User: How can an antibody grip a patch where greasy side chains sit among charged groups and exposed loop backbone? That is the problem at this site on acyl-CoA-binding protein.

The target sequence is: MSDQSAFERARAESQSLPSKPDNMTLLKLYSLYKQGSEGDVTAERPGGFDFVGAAKYDAWAALKGKPQAEAQGEYVALVEQLKGG

The starting Fv is: VH: DVQLQESGPSLVKPSQTLSLTCSVTGDSFKKRDWSWIRKFPGNRLEYMGYVDKDGKSYYNPSLKSRISITRDTSKNQYYLDLNSVTTEDTATYYCANGSFLYWGQGTLVTVSA VL: DIVLTQSPATLSVTPGNSVSLSCRASQSIPFFIHWYQQKSHESPRLLIKYVEMLLSGIPSRFRGRGRGTRFRLSINSVETEDFGMYFCQQAYQFPVTFGGGTKLEIK

In silico complex, binder last:
Amino acid sequence: MSDQSAFERARAESQSLPSKPDNMTLLKLYSLYKQGSEGDVTAERPGGFDFVGAAKYDAWAALKGKPQAEAQGEYVALVEQLKGG
Amino acid sequence: DVQLQESGPSLVKPSQTLSLTCSVTGDSFKKRDWSWIRKFPGNRLEYMGYVDKDGKSYYNPSLKSRISITRDTSKNQYYLDLNSVTTEDTATYYCANGSFLYWGQGTLVTVSA
Amino acid sequence: DIVLTQSPATLSVTPGNSVSLSCRASQSIPFFIHWYQQKSHESPRLLIKYVEMLLSGIPSRFRGRGRGTRFRLSINSVETEDFGMYFCQQAYQFPVTFGGGTKLEIK
């Protein structure tokens, strides 16, 4: 399965990338991290046109059903790609 | 699975109130935002407004004085009332959930003398 | 209100060819744009959220790109089921607004 140490290392490394990722990439990092660490979203979707909160929710909800190990592997791969950037 | 369905009259006379119902199944109705959208001849879409999980409603400013959106959580229904209609209100009316993932089939309302 | 301008209004294509549809916003809307397909006598169908996030069940031949004020929807190797209207929609400022649409039709 995925290496939990690699996932934790990728999380730390994501905070010291050579350049700041754009907002869409940050959203992808967020969603993969949440799915990898917590699994499927269980909170309610924010209402009242909280557009940023809705985007975070929608990105995480889109990963529903993805196994945590798979999300962790994708997170590690994305962070490795961004390190090379 | 979430399903929405519009119902109401297909013909309304000018100056009258257009009243539509959206019936919702397969979701926690009272915990969600519920929207109305309309599509004019010529394919222009207009967001009309929504009612939130607390029963408070929010309207497109272009319609503010004429529109009311309300709900009945005991029936899993929410409603559109558009008063003082003119022929320019002729459109297909859709209900949709707050994320716009689920839409009703749409109902054509013609405003004509 | 944020105005979304879609072009072209109509795009004729032979199945198998690829197309790209444009949506331009009257002000910056970072990545808060969604794309819908609507076929005759059907309700709008959400295809893509937040520029490039394909919803479950949407074929991978659909692809979104862009940021800020300029966005595009691409369809690689158009299939006969793809003909219909395409709308962009901003989710950055209330009230949400839609583009005027692009009709994709068979050549």
């Amino acid at each position: 399965m995925s290496d939990q140490s690699a996932f934790e290392r990728a999380r730390a490394e994501s905070q010291s990338l050579p350049s700041k990722p754009d907002n869409m990439t940050l959203l992808k990092l967020y969603s993969l991290y949440k799915q990898g660490s917590e699994g499927d979203v269980t909170a309610e979707r924010p209402g009242g046109f909280d557009f940023v909160g809705a985007a975070k929710y929608d990105a995480w909800a889109a990963l529903k059903g993805k196994p945590q190990a798979e999300a962790q592997g994708e997170y590690v791969a994305l962070v490795e790609q961004l390190k090379g950037g | 699975d979430v399903q929405l369905q519009e119902s109401g009259p297909s013909l309304v006379k000018p100056s009258q109130t257009l009243s539509l119902t959206c019936s919702v199944t397969g979701d926690s109705f009272k915990k969600r935002d519920w929207s109305w959208i309309r599509k004019f001849p010529g394919n222009r879409l207009e967001y009309m407004g929504y009612v939130d999980k607390d029963g408070k409603s929010y309207y497109n400013p272009s319609l503010k004085s004429r529109i009311s959106i309300t709900r009945d959580t005991s029936k899993n229904q929410y409603y559109l009332d558009l008063n003082s209609v003119t022929t320019e209100d002729t459109a297909t009316y859709y209900c949709a959930n707050g994320s716009f993932l689920y839409w009703g089939q749409g109902t054509l309302v013609t405003v004509s003398a | 209100d944020i105005v979304l301008t879609q072009s072209p209004a109509t795009l004729s294509v032979t199945p198998g060819n690829s197309v790209s549809l444009s949506c331009r916003a009257s002000q910056s809307i970072p990545f808060f744009i969604h794309w819908y397909q609507q076929k005759s006598h059907e309700s709008p169908r959400l295809l893509i959220k937040y520029v490039e996030m394909l919803l479950s069940g949407i074929p991978s031949r659909f692809r979104g790109r862009g940021r800020g004020t300029r966005f595009r929807l691409s369809i690689n190797s158009v299939e006969t089921e793809d003909f219909g209207m395409y709308f962009c929609q901003q989710a950055y400022q209330f009230p949400v607004t839609f583009g005027g649409g692009t009709k994709l039709e068979i050549k």

Model: It has to cover the nonpolar surface while compensating polar groups for the water they lose. All structures and binding outcomes here are computed predictions, not measurements. Numbering is sequential along each chain; antibody residues carry VH or VL, and the others belong to the target.

User: What happens with VH K31R and VL F31G/Y50G?

Model: VH K31 grazes target E44. VL F31 lies against N23, M24, L27 and A55, while VL Y50 contacts and hydrogen-bonds to D58 and the A55 backbone. This mutant is a much poorer predicted binder. It cannot be placed reliably on the target, plausibly because glycines remove both rings and loosen their loops.

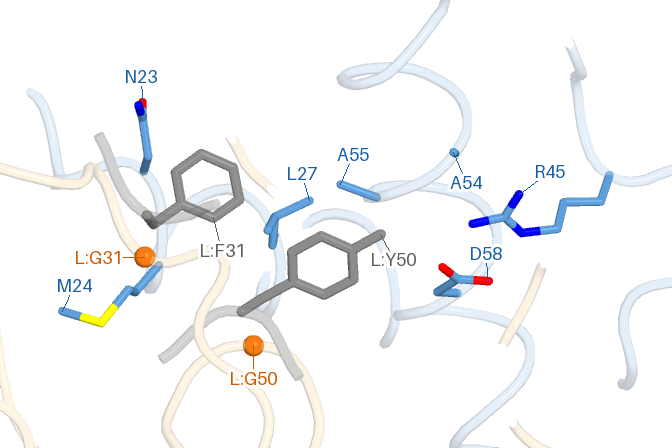
VL F31G/Y50G near target M24, A55 and D58, with old side chains gray, new ones orange and target residues blue. The close-ups each come from a single predicted structure, whose polar contacts are dashed; a bond that most other predictions lack is treated as absent in the text.

User: And VL E52W/A91S?

Model: VL E52, in CDR-L2, rests on M24, and VL A91, in CDR-L3, on F51. The pair gives a poorer predicted binder than the start. Tryptophan reaches L27 and K28 too, but serine only skims F51, and VH R32 loses its salt bridge to E44. The added surface apparently cannot offset such losses.

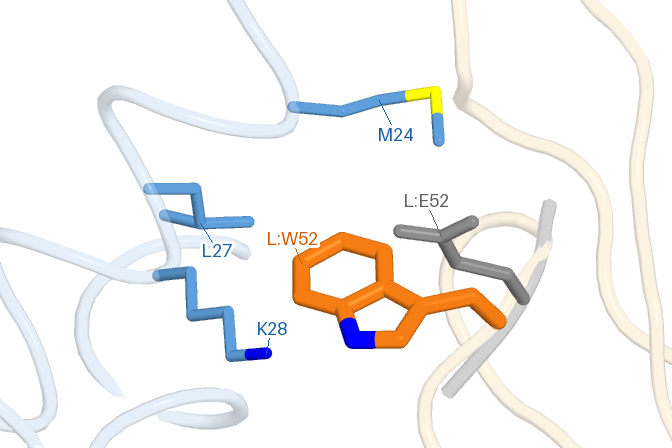
VL E52W beside target M24, L27 and K28.

User: What about VH D33E with VL Y92I?

Model: VH D33, in CDR-H1, hydrogen-bonds to the G48 backbone, and VL Y92 brushes F51. The result is a poorer predicted binder. Glutamate keeps the bond and adds contact with G47, while isoleucine still brushes F51, so the contacts leave the decline unexplained.

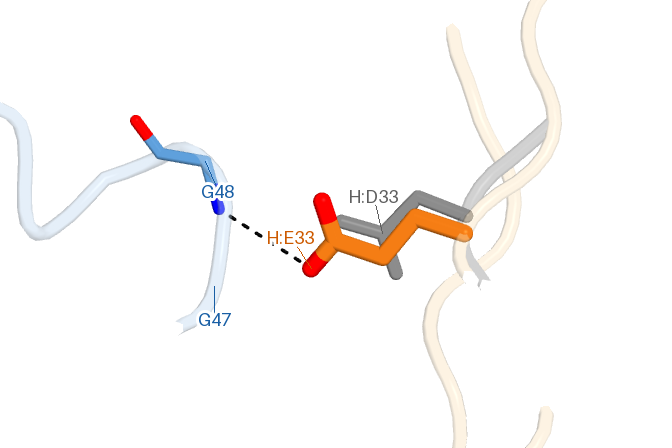
VH D33E beside target G47 and G48.

User: How does VL F31I/F32Y/M53K fare?

Model: In CDR-L1, VL F31 covers the patch around M24, and VL F32 meets F51 and V52. VL M53 lies along D58, A59 and A62. This is a far poorer predicted binder. Isoleucine misses L27 and A55, tyrosine holds only V52, and lysine finds no lasting partner. Lost nonpolar coverage is the likely cause.

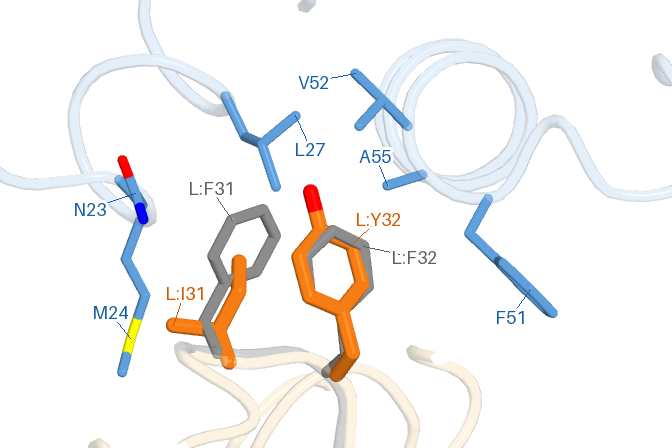
VL F31I/F32Y with target M24, L27, F51 and V52.

User: Suppose VH G98M comes with VL Y92S/F94L?

Model: VH G98, in CDR-H3, hardly reaches R45; VL Y92 skims F51, and VL F94 leans on F49. They make a poorer predicted binder once mutated. Leucine contacts both F49 and F51, while methionine and serine stay marginal. Nothing in those contacts clearly accounts for the loss.

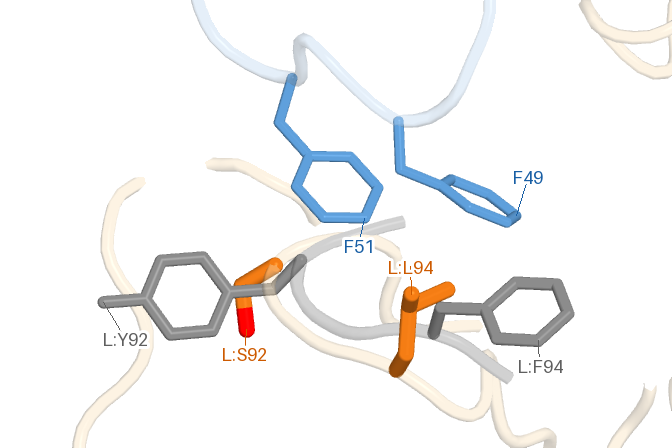
VL Y92S/F94L near target F49 and F51.

User: What does VL Y50Q/E52Y do?

Model: VL Y50 bonds to D58 and the A55 backbone, and VL E52 touches M24. A much poorer predicted binder results, with no dependable bound arrangement. Glutamine can form hydrogen bonds but probably cannot replace the ring's broad face, though the other mutation may contribute.

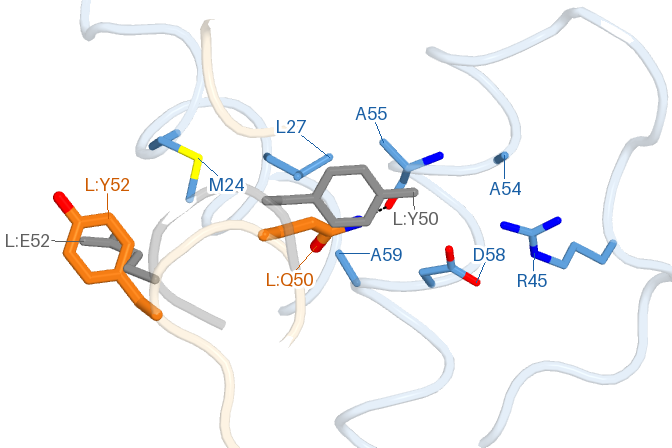
VL Y50Q/E52Y near target M24, A55 and D58.

User: And VH R32P/S99D with VL F94I?

Model: VH R32 forms a salt bridge with E44, VH S99 sits against R45, and VL F94 against F49. The mutant is a comparable predicted binder, so the start remains the best design so far. Proline gives up the bridge, aspartate stays against R45, and isoleucine spans F49 and F51. Either the bridge matters little or the other mutations compensate.

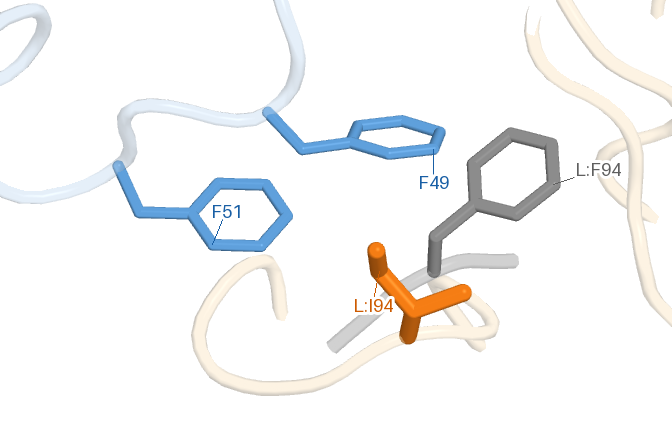
VL F94I beside target F49 and F51.

User: What comes of VL Y50D/V51A?

Model: These CDR-L2 neighbors face different helices, VL Y50 at A55 and D58 and VL V51 at M24. Replacing them yields a far poorer predicted binder. Aspartate touches A55 but loses the hydrogen bonds and puts negative charge beside D58, while alanine falls short of M24. Repulsion probably compounds the lost contact.

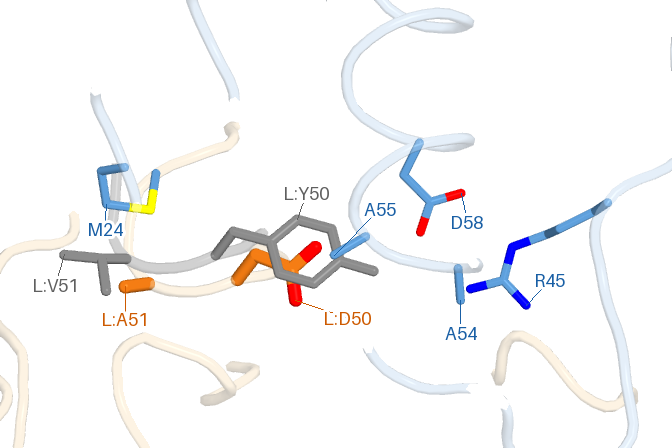
VL Y50D/V51A with target M24, A55 and D58.

User: How about VL F32L/E52D?

Model: VL F32 covers F51 and V52, and VL E52 reaches M24. This mutant is a poorer predicted binder. Both replacements make only glancing contacts, and VL A91 and VL V96 also slip off F51. The ring may help organize the side chains surrounding F51.

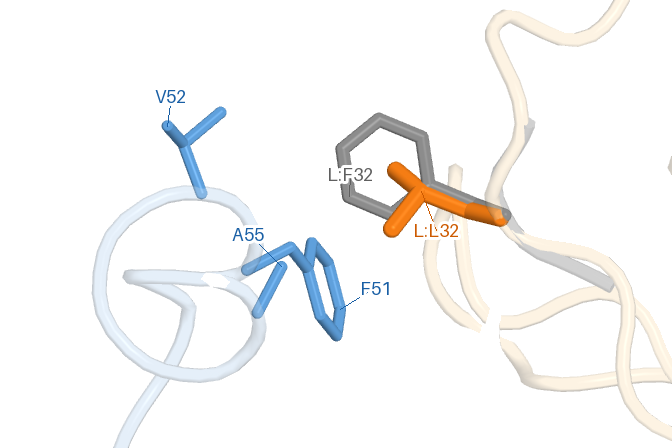
VL F32L near target F51, V52 and A55.

User: What about VH G98D with VL A91V/Y92A?

Model: VH G98 grazes R45, VL A91 rests on F51, and VL Y92 is at that ring's fringe. The mutant is a better predicted binder and becomes the best design so far, carrying all three mutations forward. Aspartate adds a backbone hydrogen bond with R45, valine stays against F51, and alanine remains peripheral. The bond and a snugger nonpolar fit could both help, but neither is isolated.

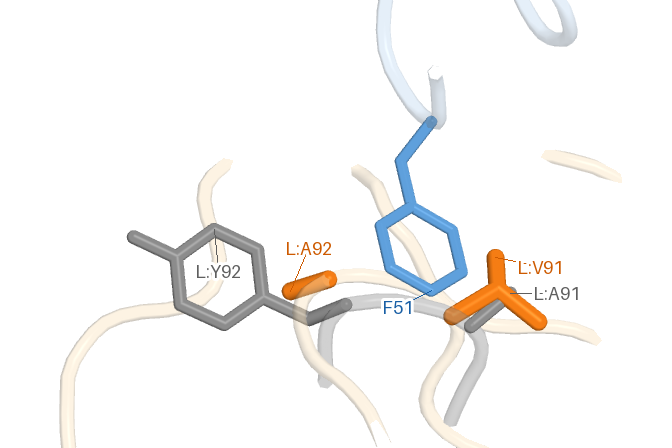
VL A91V/Y92A beside target F51.

User: From there, what does VH R32I/D33E/Y50R do?

Model: VH R32 now only skims E44 and R45, VH D33 bonds to the G48 backbone, and VH Y50, in CDR-H2, brushes G48 and F49. The combination is a poorer predicted binder. Isoleucine is disengaged, glutamate and arginine both bond to the G48 backbone, and VH D98 gains a salt bridge with R45. However, VL V91 and VL V96 lose their hold on F51, which may outweigh the polar gains.

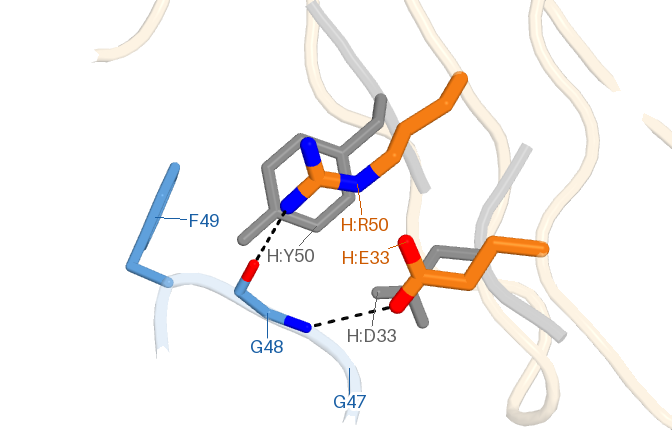
VH D33E/Y50R with target G47, G48 and F49.

User: And VL F32L/V91I?

Model: Both original residues press against F51, with VL F32 also meeting V52. Against the best design so far, this is a poorer predicted binder. Leucine keeps only F51, isoleucine scarcely reaches it, and VL V96 drops away. Shape seems to matter here, since both replacements are still hydrophobic.

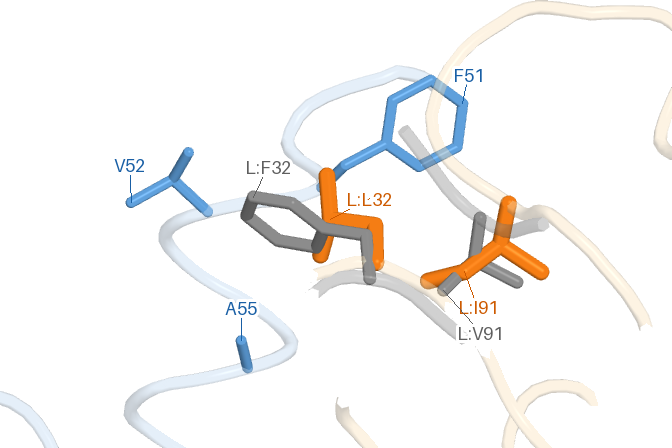
VL F32L/V91I near target F51, V52 and A55.

User: What follows from VH D98N/S99I with VL Q93F?

Model: VH D98 makes the backbone hydrogen bond with R45, VH S99 lies against that arginine, and VL Q93 grazes F51. A much poorer predicted binder emerges. Asparagine loses the bond, isoleucine still contacts R45, and phenylalanine remains marginal. Removing negative charge and adding greasy bulk beside an arginine may explain the drop.

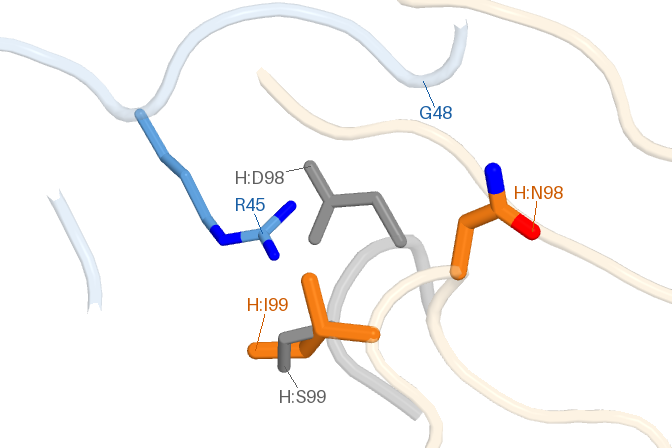
VH D98N/S99I beside target R45 and G48.

User: How does VH D98S with VL V91S/V96L compare?

Model: VH D98 bonds with R45, and both CDR-L3 valines contact F51. It is a poorer predicted binder. VH S98 hydrogen-bonds to R45 and VL L96 retains F51, but VL S91 only brushes the ring, as serine did there before. Thinner coverage of F51 or the missing charge could be responsible.

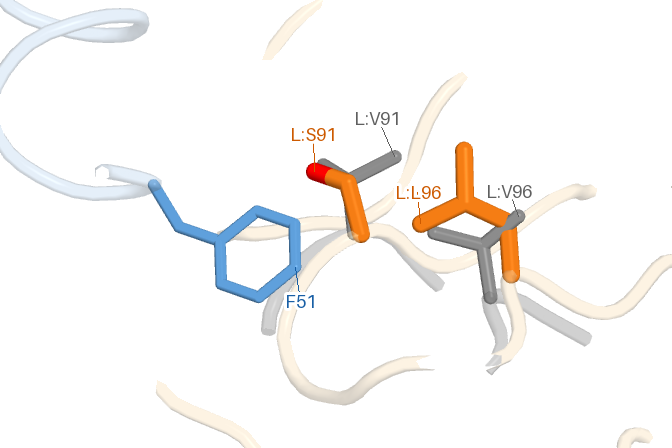
VL V91S/V96L around target F51.

User: What about VL F31L/A92V/F94P?

Model: VL F31 spans N23, M24, L27 and A55; VL A92 skims F51, and VL F94 meets F49. These mutations produce a poorer predicted binder. Leucine misses A55, the new valine stays peripheral, and proline leaves F49. VL V91 and VL V96 also lose F51, perhaps because proline reshapes CDR-L3.

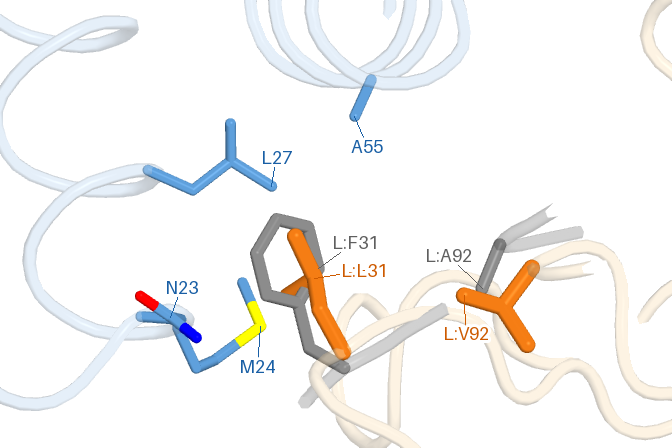
VL F31L/A92V with target N23, M24, L27 and A55.

User: And VH K53R with VL F32Y?

Model: VH K53, in CDR-H2, has no consistent partner, while VL F32 touches F51 and V52. As a predicted binder this mutant is about equal, and it is not adopted. Arginine hydrogen-bonds to the R45 backbone, while tyrosine keeps F51 but loses V52. A gain and a loss may cancel, or both may be small.

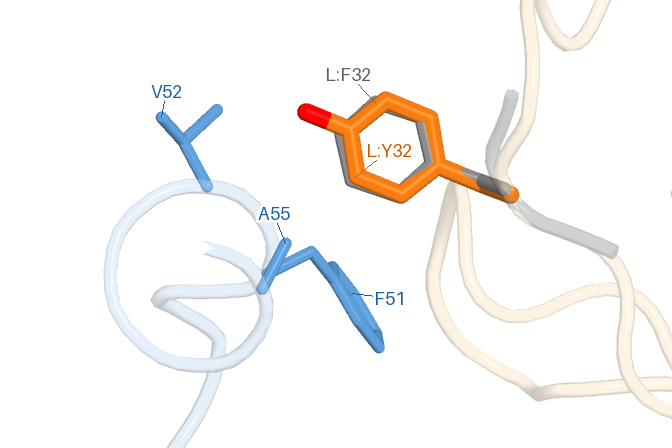
VL F32Y near target F51, V52 and A55.

User: What if VH K53R comes with VL P30D?

Model: VH K53 is unengaged, and VL P30, in CDR-L1, just brushes N23. This pairing is a better predicted binder, and both mutations join the best design so far. Arginine again bonds to the R45 backbone, aspartate hydrogen-bonds to N23, and framework VL R67 gains a salt bridge with D22 and contact with M24. The contrast with the previous mutant suggests VL P30D helps, although that comparison also differs at VL position 32.

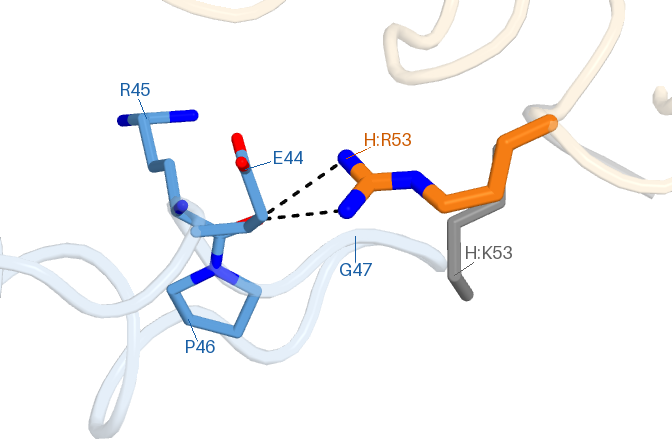
VH K53R beside target E44, R45, P46 and G47.

User: What does VH R32N/R53Y with VL M53R do?

Model: VH R32 now has no stable contact, VH R53 bonds to the R45 backbone, and VL M53 lies over A59 and A62. The mutant is a poorer predicted binder. Neither new VH residue engages the target, and VL R53 keeps only A59. Losing the backbone bond and some alanine coverage plausibly explains it.

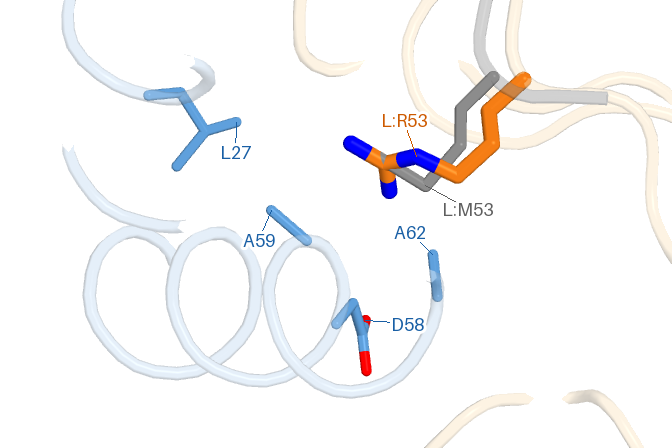
VL M53R near target D58, A59 and A62.

User: Which design is best overall, and what does this target want?

Model: The best carries VH K53R/G98D and VL P30D/A91V/Y92A. It is a far better predicted binder than the start, with a confidently modelled interface.

Its sequence is: VH: DVQLQESGPSLVKPSQTLSLTCSVTGDSFKKRDWSWIRKFPGNRLEYMGYVDRDGKSYYNPSLKSRISITRDTSKNQYYLDLNSVTTEDTATYYCANDSFLYWGQGTLVTVSA VL: DIVLTQSPATLSVTPGNSVSLSCRASQSIDFFIHWYQQKSHESPRLLIKYVEMLLSGIPSRFRGRGRGTRFRLSINSVETEDFGMYFCQQVAQFPVTFGGGTKLEIK

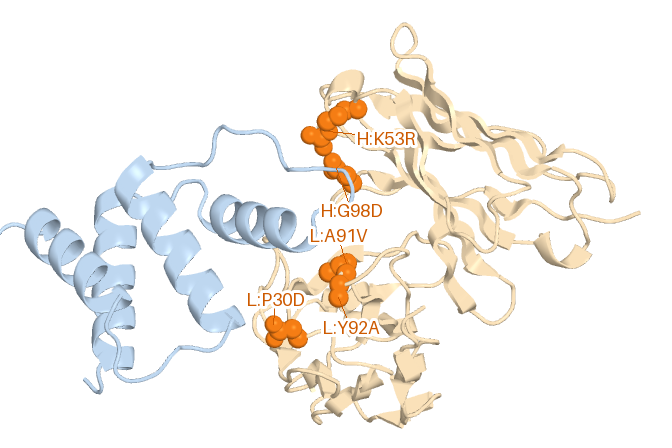
The whole final complex, with the target pale blue, the binder pale orange and side chains that differ from the start as orange spheres.

The predictions favor a closely fitted nonpolar surface around target F49 and F51, supplied by VL F32, VL V91, VL F94 and VL V96, with VH Y47, VH Y50 and VH F100 also meeting F49. On the helices they favor aromatic VL F31 over M24 and L27, VL Y50 with its ring and hydrogen bonds at A55 and D58, and nonpolar VL M53 over A59 and A62.

Around these, they favor well-placed polar groups: VH D98 and VH R53 at R45, VH D33 at the G48 backbone, and VL D30 at N23. The starting salt bridge to E44 appears dispensable.

They disfavor removing the rings of VL F31 or VL Y50, placing an acid beside D58, and using leucine at VL position 32 or serine or isoleucine at VL position 91. Because the mutations come in groups, these preferences are inferences. The recurring warning is against gaining contacts elsewhere while loosening the fit around target F51.